# Mutating a minibinder against a putative pterin-4-alpha-carbinolamine dehydratase

The target was a putative pterin-4-alpha-carbinolamine dehydratase from Rhodopseudomonas palustris.

Target sequence: MVERLTGRERQQALQSIAGWREVEGRDAIARSFVFTDFNEAFGFMTRVALVAEKADHHPEWRNVYKTVEVVLTTHDAGGVTRRDIDLAAAMNAIAGQFGVA

Starting binder sequence: SMEEKLYKEFKKIVNELIDVGLKLADKKDYARAALIVVIVRAGKKLFSEYLKGKLSDEDVKAMIEGLKEFYEVMKKLV

Folding the sequences together gives this model.
């Protein structure tokens, strides 16, 4: 079982994932991704879904048109773990393939 | 054990399907990539039921063979 990130380890991990911020009132991180159109937003979500299935770790997310809003947390750990950081980094990399920084 | 053997076979075919799905997504074939996500999630659900004793070894073997057949079809598309 992976444990919650705290202290310096947490701060260093958060610095490694550009564009993600801590959620107010909850031990979770969030980022919004905006794509060119719905097709690209869906393509992003589809590729992330495959990565998430391989990692056995899934996001809380919603899509409205070209925008995908994502929240990551590890419910079993009660907060953000390395698994959330890894998936956030993967999402950033995938978004980059769609031209989103 | 049979459970361990079936788990290893299941994990292997799931990973192979995900790899094909990622290649389909790279080609912007999002419909087929999404189909693989659905099939993999269904397979994981069935394997979970097997671990709870709700499915037989034979049921899981049949599911795994179906996944292998599906993989062979989808693999040709990449």
């Amino acid at each position: 079982m992976v444990e919650r990130l705290t202290g310096r380890e947490r701060q260093q991990a958060l610095q490694s994932i550009a564009g993600w911020r801590e959620v107010e009132g909850r031990d979770a991180i969030a980022r919004s991704f905006v794509f060119t159109d719905f097709n690209e937003a869906f393509g992003f979500m589809t590729r992330v879904a495959l990565v998430a299935e391989k990692a056995d770790h899934h996001p809380e997310w919603r899509n409205v048109y070209k925008t995908v809003e994502v929240v990551l947390t590890t419910h079993d750990a009660g907060g953000v773990t390395r698994r959330d950081i890894d998936l956030a980094a993967a999402m950033n990399a995938i978004a980059g393939q769609f031209g989103v920084a | 054990s049979m459970e361990e053997k079936l788990y290893k076979e299941f994990k292997k075919i799931v990973n192979e399907l995900i790899d094909v799905g990622l290649k389909l997504a790279d080609k912007k074939d999002y419909a087929r990539a999404a189909l693989i996500v659905v099939i993999v999630r269904a397979g994981k659900k069935l394997f979970s039921e097997y671990l709870k004793g709700k499915l037989s070894d034979e049921d899981v073997k049949a599911m795994i063979e179906g996944l292998k057949e599906f993989y062979e079809v989808m693999k040709k598309l990449v």

All structures and binding changes were computed rather than measured, and reflect how a predictive model judged each variant's interface.

## 1. K12R/K44Y

The first candidate mutated binder Lys12 in helix 1 and Lys44 in helix 2. Their contacts were unknown, because the starting design, the initial reference, could not be placed reliably on the target. Computed binding went down. The candidate's placement was also uncertain, leaving the drop unexplained, and both mutations were discarded.

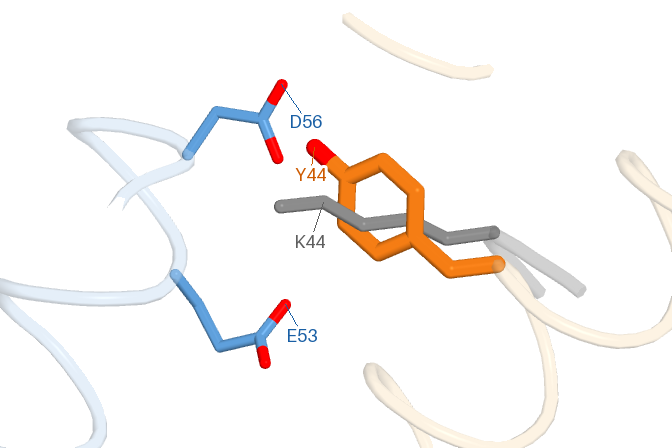
K44Y is shown near target Glu53 and Asp56, with the old side chain gray, the new one orange and target residues blue. Only one of the repeated predictions is pictured each time, with dashes for its possible hydrogen bonds; some don't hold up in repeat predictions, and the text doesn't count them.

## 2. Y71H

Histidine replaced binder Tyr71 in helix 3, which had no assignable contacts. Computed binding stayed about level. The smaller, more polar ring left the binding mode unresolved, and the reference stood.

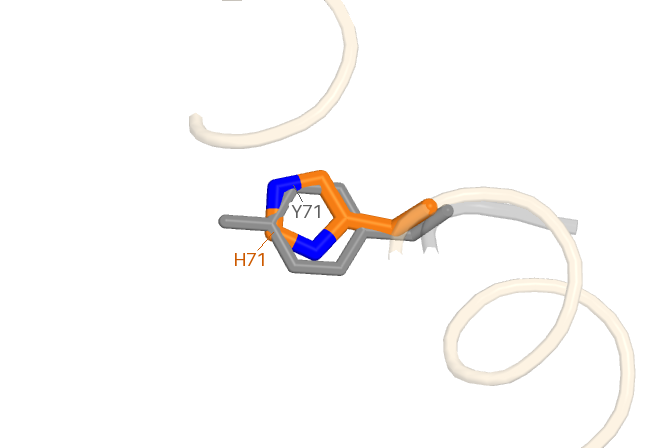
Y71H is shown with no target residue close enough to draw.

## 3. D19E/R41K

Binder Asp19 in helix 1 and Arg41 in helix 2, whose partners were unknown, were exchanged for residues of like charge. There was little change in computed binding. The complex remained poorly defined, and neither mutation was kept.

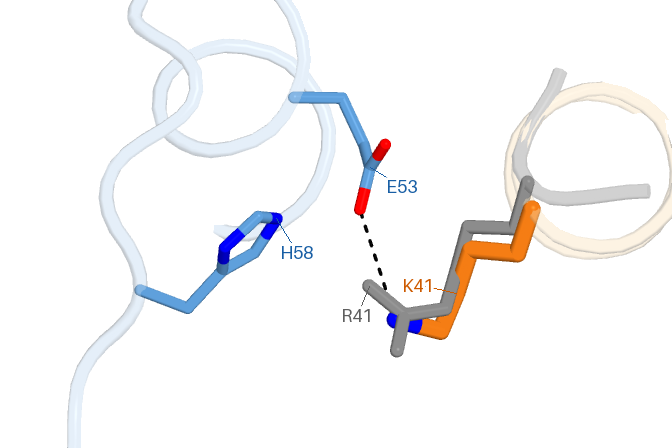
R41K is shown with target Glu53 and His58.

## 4. E16K/D19E

This candidate reversed the charge of binder Glu16 and lengthened Asp19, two helix 1 residues without established contacts. Computed binding was essentially unchanged. No reliable placement emerged, and the starting design remained the reference.

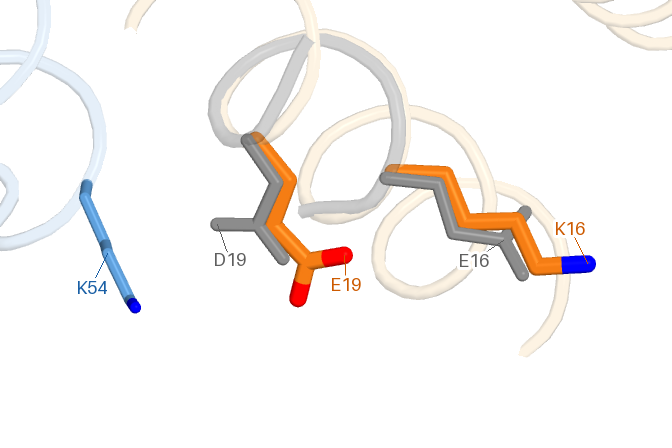
E16K and D19E are shown with target Lys54.

## 5. E49D

Binder Glu49 in helix 2, with no known partner, was shortened by one methylene group. Computed binding went up slightly, making this candidate the reference. The binder could now be placed on the target, but Asp49 made no consistent contact that would explain the gain.

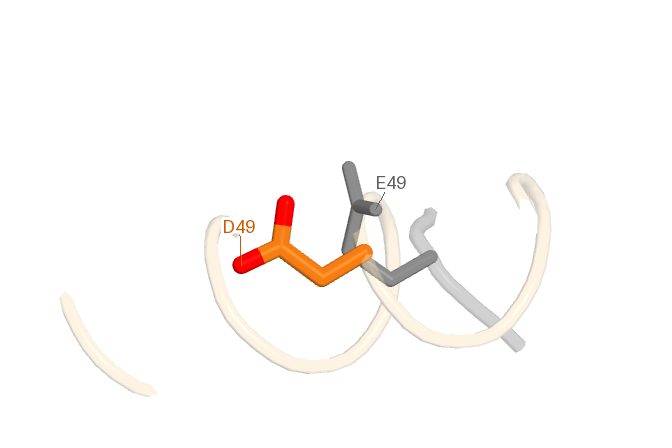
E49D is shown with no target residue within drawing range.

## 6. I39T/D57S

Neither binder Ile39 in helix 2 nor Asp57 in helix 3 consistently touched the target. With threonine and serine in their places, computed binding went up, and both were carried forward.

The new residues also lacked stable contacts, but binder Val40 now rested against target Glu53, and binder Arg41 hydrogen-bonded to target His58. The effect was probably indirect, perhaps through the seating of helix 2, and could not be assigned to either mutation.

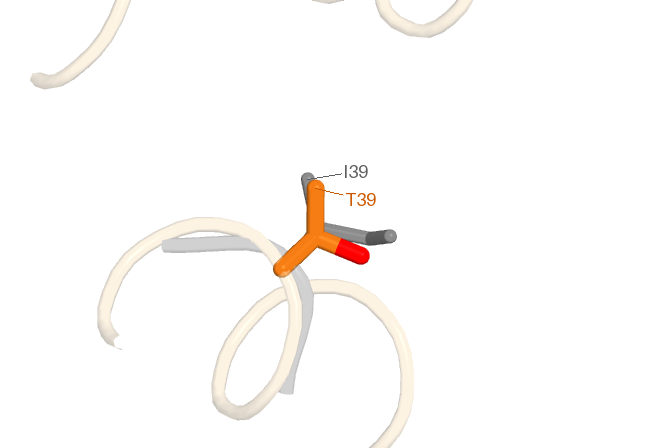
I39T is shown with no target residue near enough to include.

## 7. D26E/A34L

In the reference, binder Asp26 in helix 1 formed a salt bridge with target Arg47, and binder Ala34 in helix 2 lay against target Phe42. Enlarging both sent computed binding down, so the reference was retained.

Binder Glu26 only grazed Arg47, while Leu34 touched target Phe42 and Thr46. Although some contacts formed elsewhere, binder Leu22 lost Arg47, and binder Tyr30 traded target Phe42 and Phe98 for Thr46. The lost salt bridge, crowding by leucine, or both may have been responsible.

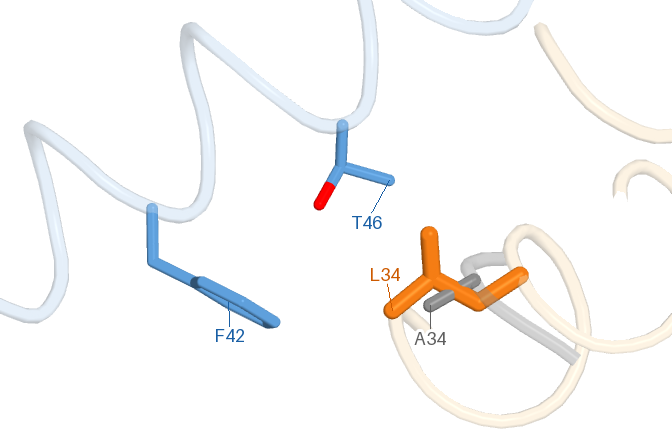
A34L is shown with target Phe42 and Thr46.

## 8. L22F/I36E

Phenylalanine replaced binder Leu22 in helix 1, which contacted target Arg47 and Leu50, and glutamate replaced binder Ile36 in helix 2, which just brushed Leu50. Computed binding went down, and the candidate was dropped. Its placement was too uncertain to read contacts. A charge near hydrophobic Leu50 was a plausible cost, though the rigid phenyl ring may also have fitted poorly.

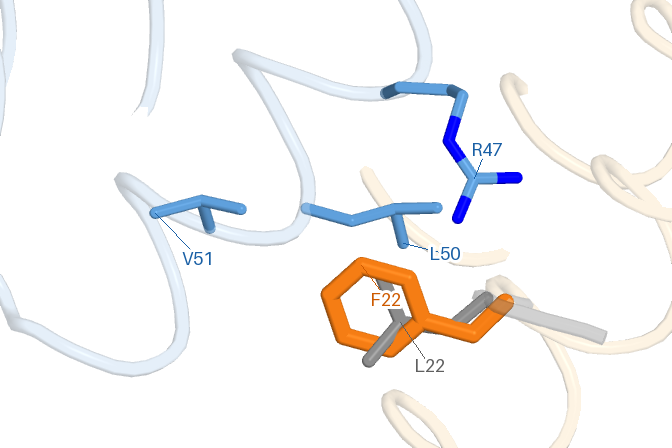
L22F is shown with target Arg47, Leu50 and Val51.

## 9. V40I/S48D

Both mutations lay in binder helix 2, where Val40 touched target Glu53 and Ser48 had no regular partner. Computed binding hardly moved, and the reference stayed.

Ile40 kept the Glu53 contact, and Asp48 remained unengaged. Other contacts shifted in ways that may have offset one another: binder Lys44, for example, gained a salt bridge to target Asp56 while losing its packing against Glu53.

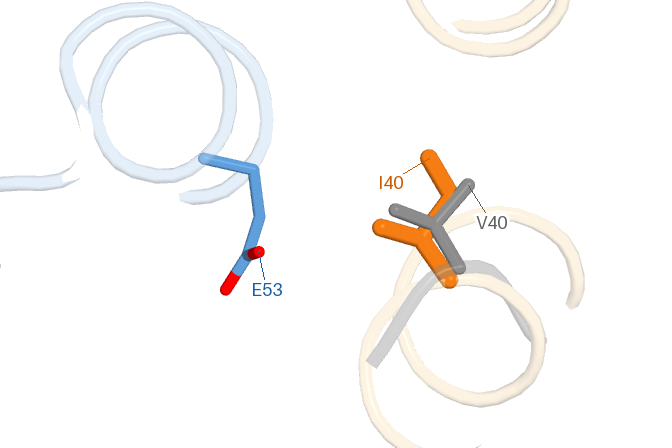
V40I is shown with target Glu53.

## 10. I18F/A25E

This candidate enlarged two residues in binder helix 1: Ile18, which lay against target Glu53 and Lys54, and Ala25, which touched target Arg47. Computed binding went up, and the pair entered the reference.

Phe18 kept the same partners. Glu25 contacted target Thr46 and Arg47, hydrogen-bonding to the former and to the backbone of the latter. Binder Tyr30 and Ile36 gained target Asn39 and Leu50, respectively, while losses included a salt bridge from binder Asp19 to Lys54. The longer reach at position 25 was the likelier benefit, although it was not tested alone.

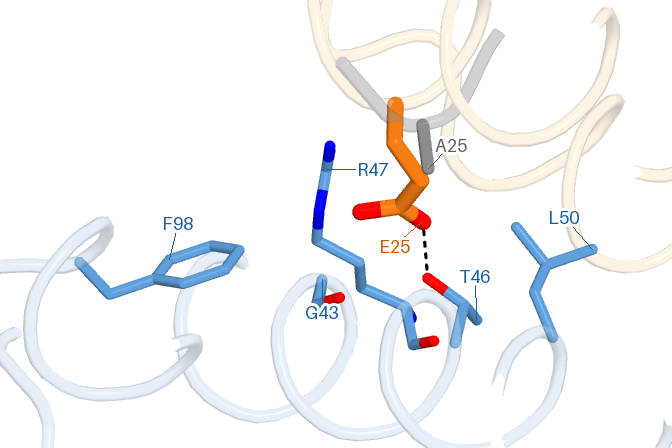
A25E is shown with target Gly43, Thr46, Arg47, Leu50 and Phe98.

## 11. F18I/L22Y

Binder Phe18, beside target Glu53 and Lys54, reverted to isoleucine, and binder Leu22, against target Arg47 and Leu50, became tyrosine. Together they took computed binding up and gave a new reference.

Ile18 retained both partners. Tyr22 kept leucine's contacts, added target Val51 and hydrogen-bonded through its own backbone to Arg47, while binder Glu25 lost its hydrogen bonds. Broader coverage of the hydrophobic Leu50 and Val51 patch may have helped, but the reversion could also have contributed.

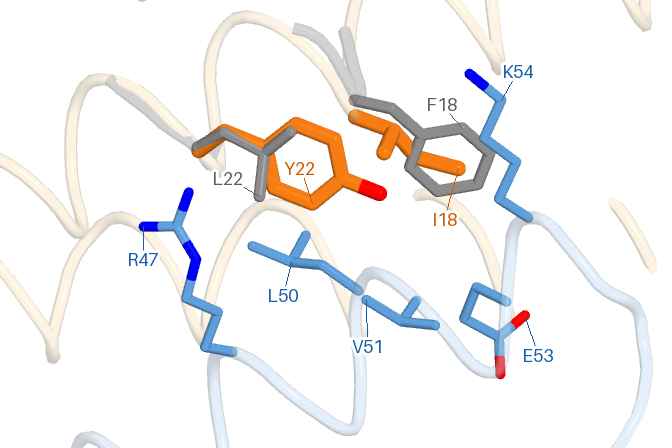
L22Y and F18I are shown with target Arg47, Leu50, Val51, Glu53 and Lys54.

## 12. Y22Q/K28G/V40I

Before mutation, binder Tyr22 covered target Arg47, Leu50 and Val51, binder Lys28 in a loop skimmed target Glu40, and binder Val40 met target Glu53. Computed binding went down sharply, and none of the mutations was adopted.

The binder no longer had a dependable position. Since V40I had been tolerated in candidate 9, loss of the aromatic ring or extra loop flexibility from glycine seemed the more probable cause.

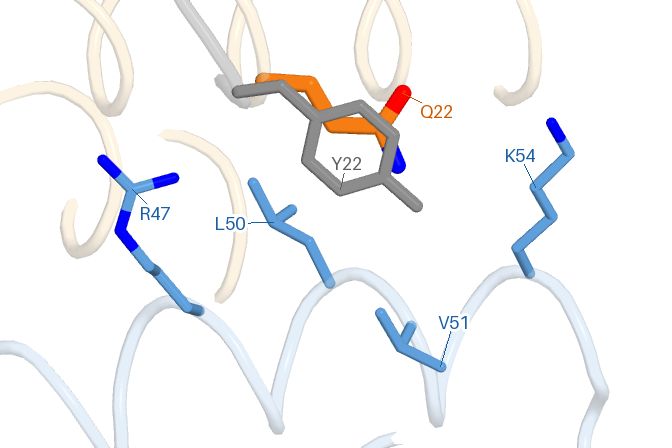
Y22Q is shown with target Arg47, Leu50, Val51 and Lys54.

## 13. E25A/S56T

Binder Glu25, which lay across target Thr46 and Arg47, was cut back to alanine, and binder Ser56, a loop residue without lasting contacts, became threonine. Computed binding went far down, leaving the reference in place.

Ala25 reached only Arg47, and Thr56 found no partner. Binder Tyr22 lost its backbone hydrogen bond, and binder Tyr30 parted from target Asn39 and Phe98. This suggested that a larger residue at position 25 supported neighboring contacts, though a cost from S56T was not excluded.

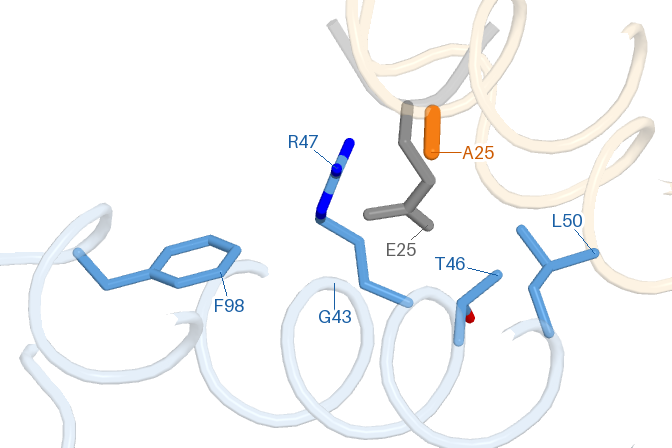
E25A is shown with target Gly43, Thr46, Arg47, Leu50 and Phe98.

## 14. Y22F/E25A/S57D

This candidate removed the hydroxyl of binder Tyr22, truncated Glu25 and restored aspartate at position 57. The first two had together covered target Thr46, Arg47, Leu50 and Val51, whereas Ser57 had no stable partner. Computed binding went down steeply, and the candidate was set aside.

Phe22 kept Leu50 and Val51 but lost Arg47. Ala25 touched Arg47 and hydrogen-bonded to it through the binder backbone, while Asp57 stayed unengaged. Binder Tyr30 again lost target Asn39 and Phe98, which pointed to the shared E25A mutation without isolating it.

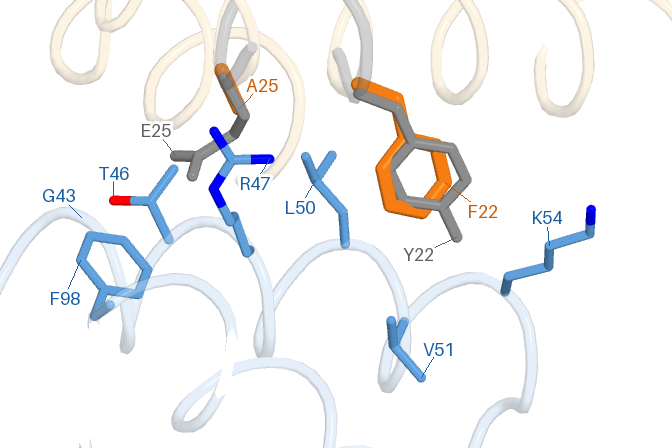
Y22F and E25A are shown with target Gly43, Thr46, Arg47, Leu50, Val51, Lys54 and Phe98.

## 15. K23E/E25W/V40I

Binder Lys23 in helix 1 had no persistent contact, binder Glu25 touched target Thr46 and Arg47, and binder Val40 touched target Glu53. When all three were mutated, computed binding went up, and the candidate became the reference.

Trp25 spread over target Gly43, Thr46, Arg47, Gln97 and Phe98 and hydrogen-bonded to the Gly43 backbone. Glu23 had no partner, Ile40 kept Glu53, and binder Tyr22 lost its backbone hydrogen bond. The indole probably filled space over Gly43, which lacks a side chain, although the other mutations may have shared in the gain.

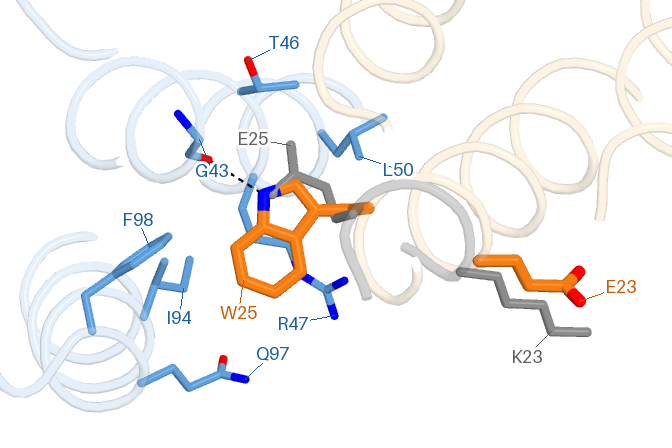
E25W and K23E are shown with target Gly43, Thr46, Arg47, Leu50, Ile94, Gln97 and Phe98.

## Final design and what the predictions favored

Candidate 15 was the best overall, with a confidently predicted interface and computed binding far above the start. It carried L22Y/K23E/A25W/I39T/V40I/E49D/D57S.

Final binder sequence: SMEEKLYKEFKKIVNELIDVGYELWDKKDYARAALIVVTIRAGKKLFSDYLKGKLSSEDVKAMIEGLKEFYEVMKKLV

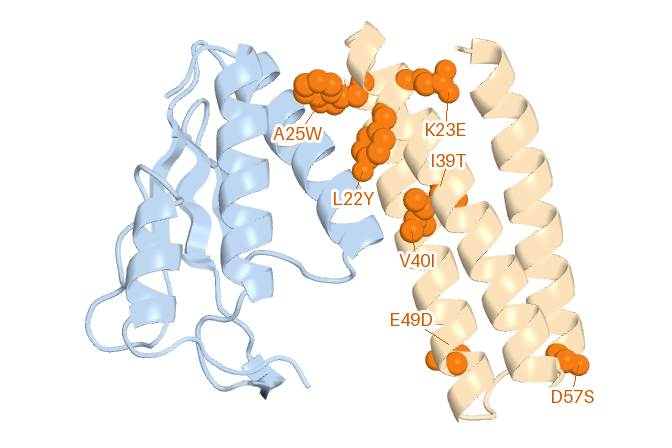
The final complex is shown with the target pale blue, the binder pale orange and side chains that differ from the start as orange spheres.

The predictions favored aromatic binder residues along the target's helical surface: Tyr22 against Arg47 and Leu50, Trp25 spanning Gly43 and Phe98, and Tyr30 over Asn39, Phe42, Gly43 and Phe98. Aliphatic binder residues completed the packing, with Ile18 at target Glu53 and Lys54, Ala34 at Phe42, Val37 at Ala49 and Leu50, and Ile40 at Glu53.

Complementary charges flanked this core. Binder Asp26 paired with target Arg47, binder Arg41 engaged target Glu53 and His58, and binder Lys44 bridged target Glu53 and Asp56.

The predictions disfavored candidates that shrank binder position 25 to alanine, put glutamine or phenylalanine at 22, enlarged 26 and 34, or introduced glycine at 28, glutamate at 36 or tyrosine at 44. Each of these mutations came with others, so their individual costs remained inferences.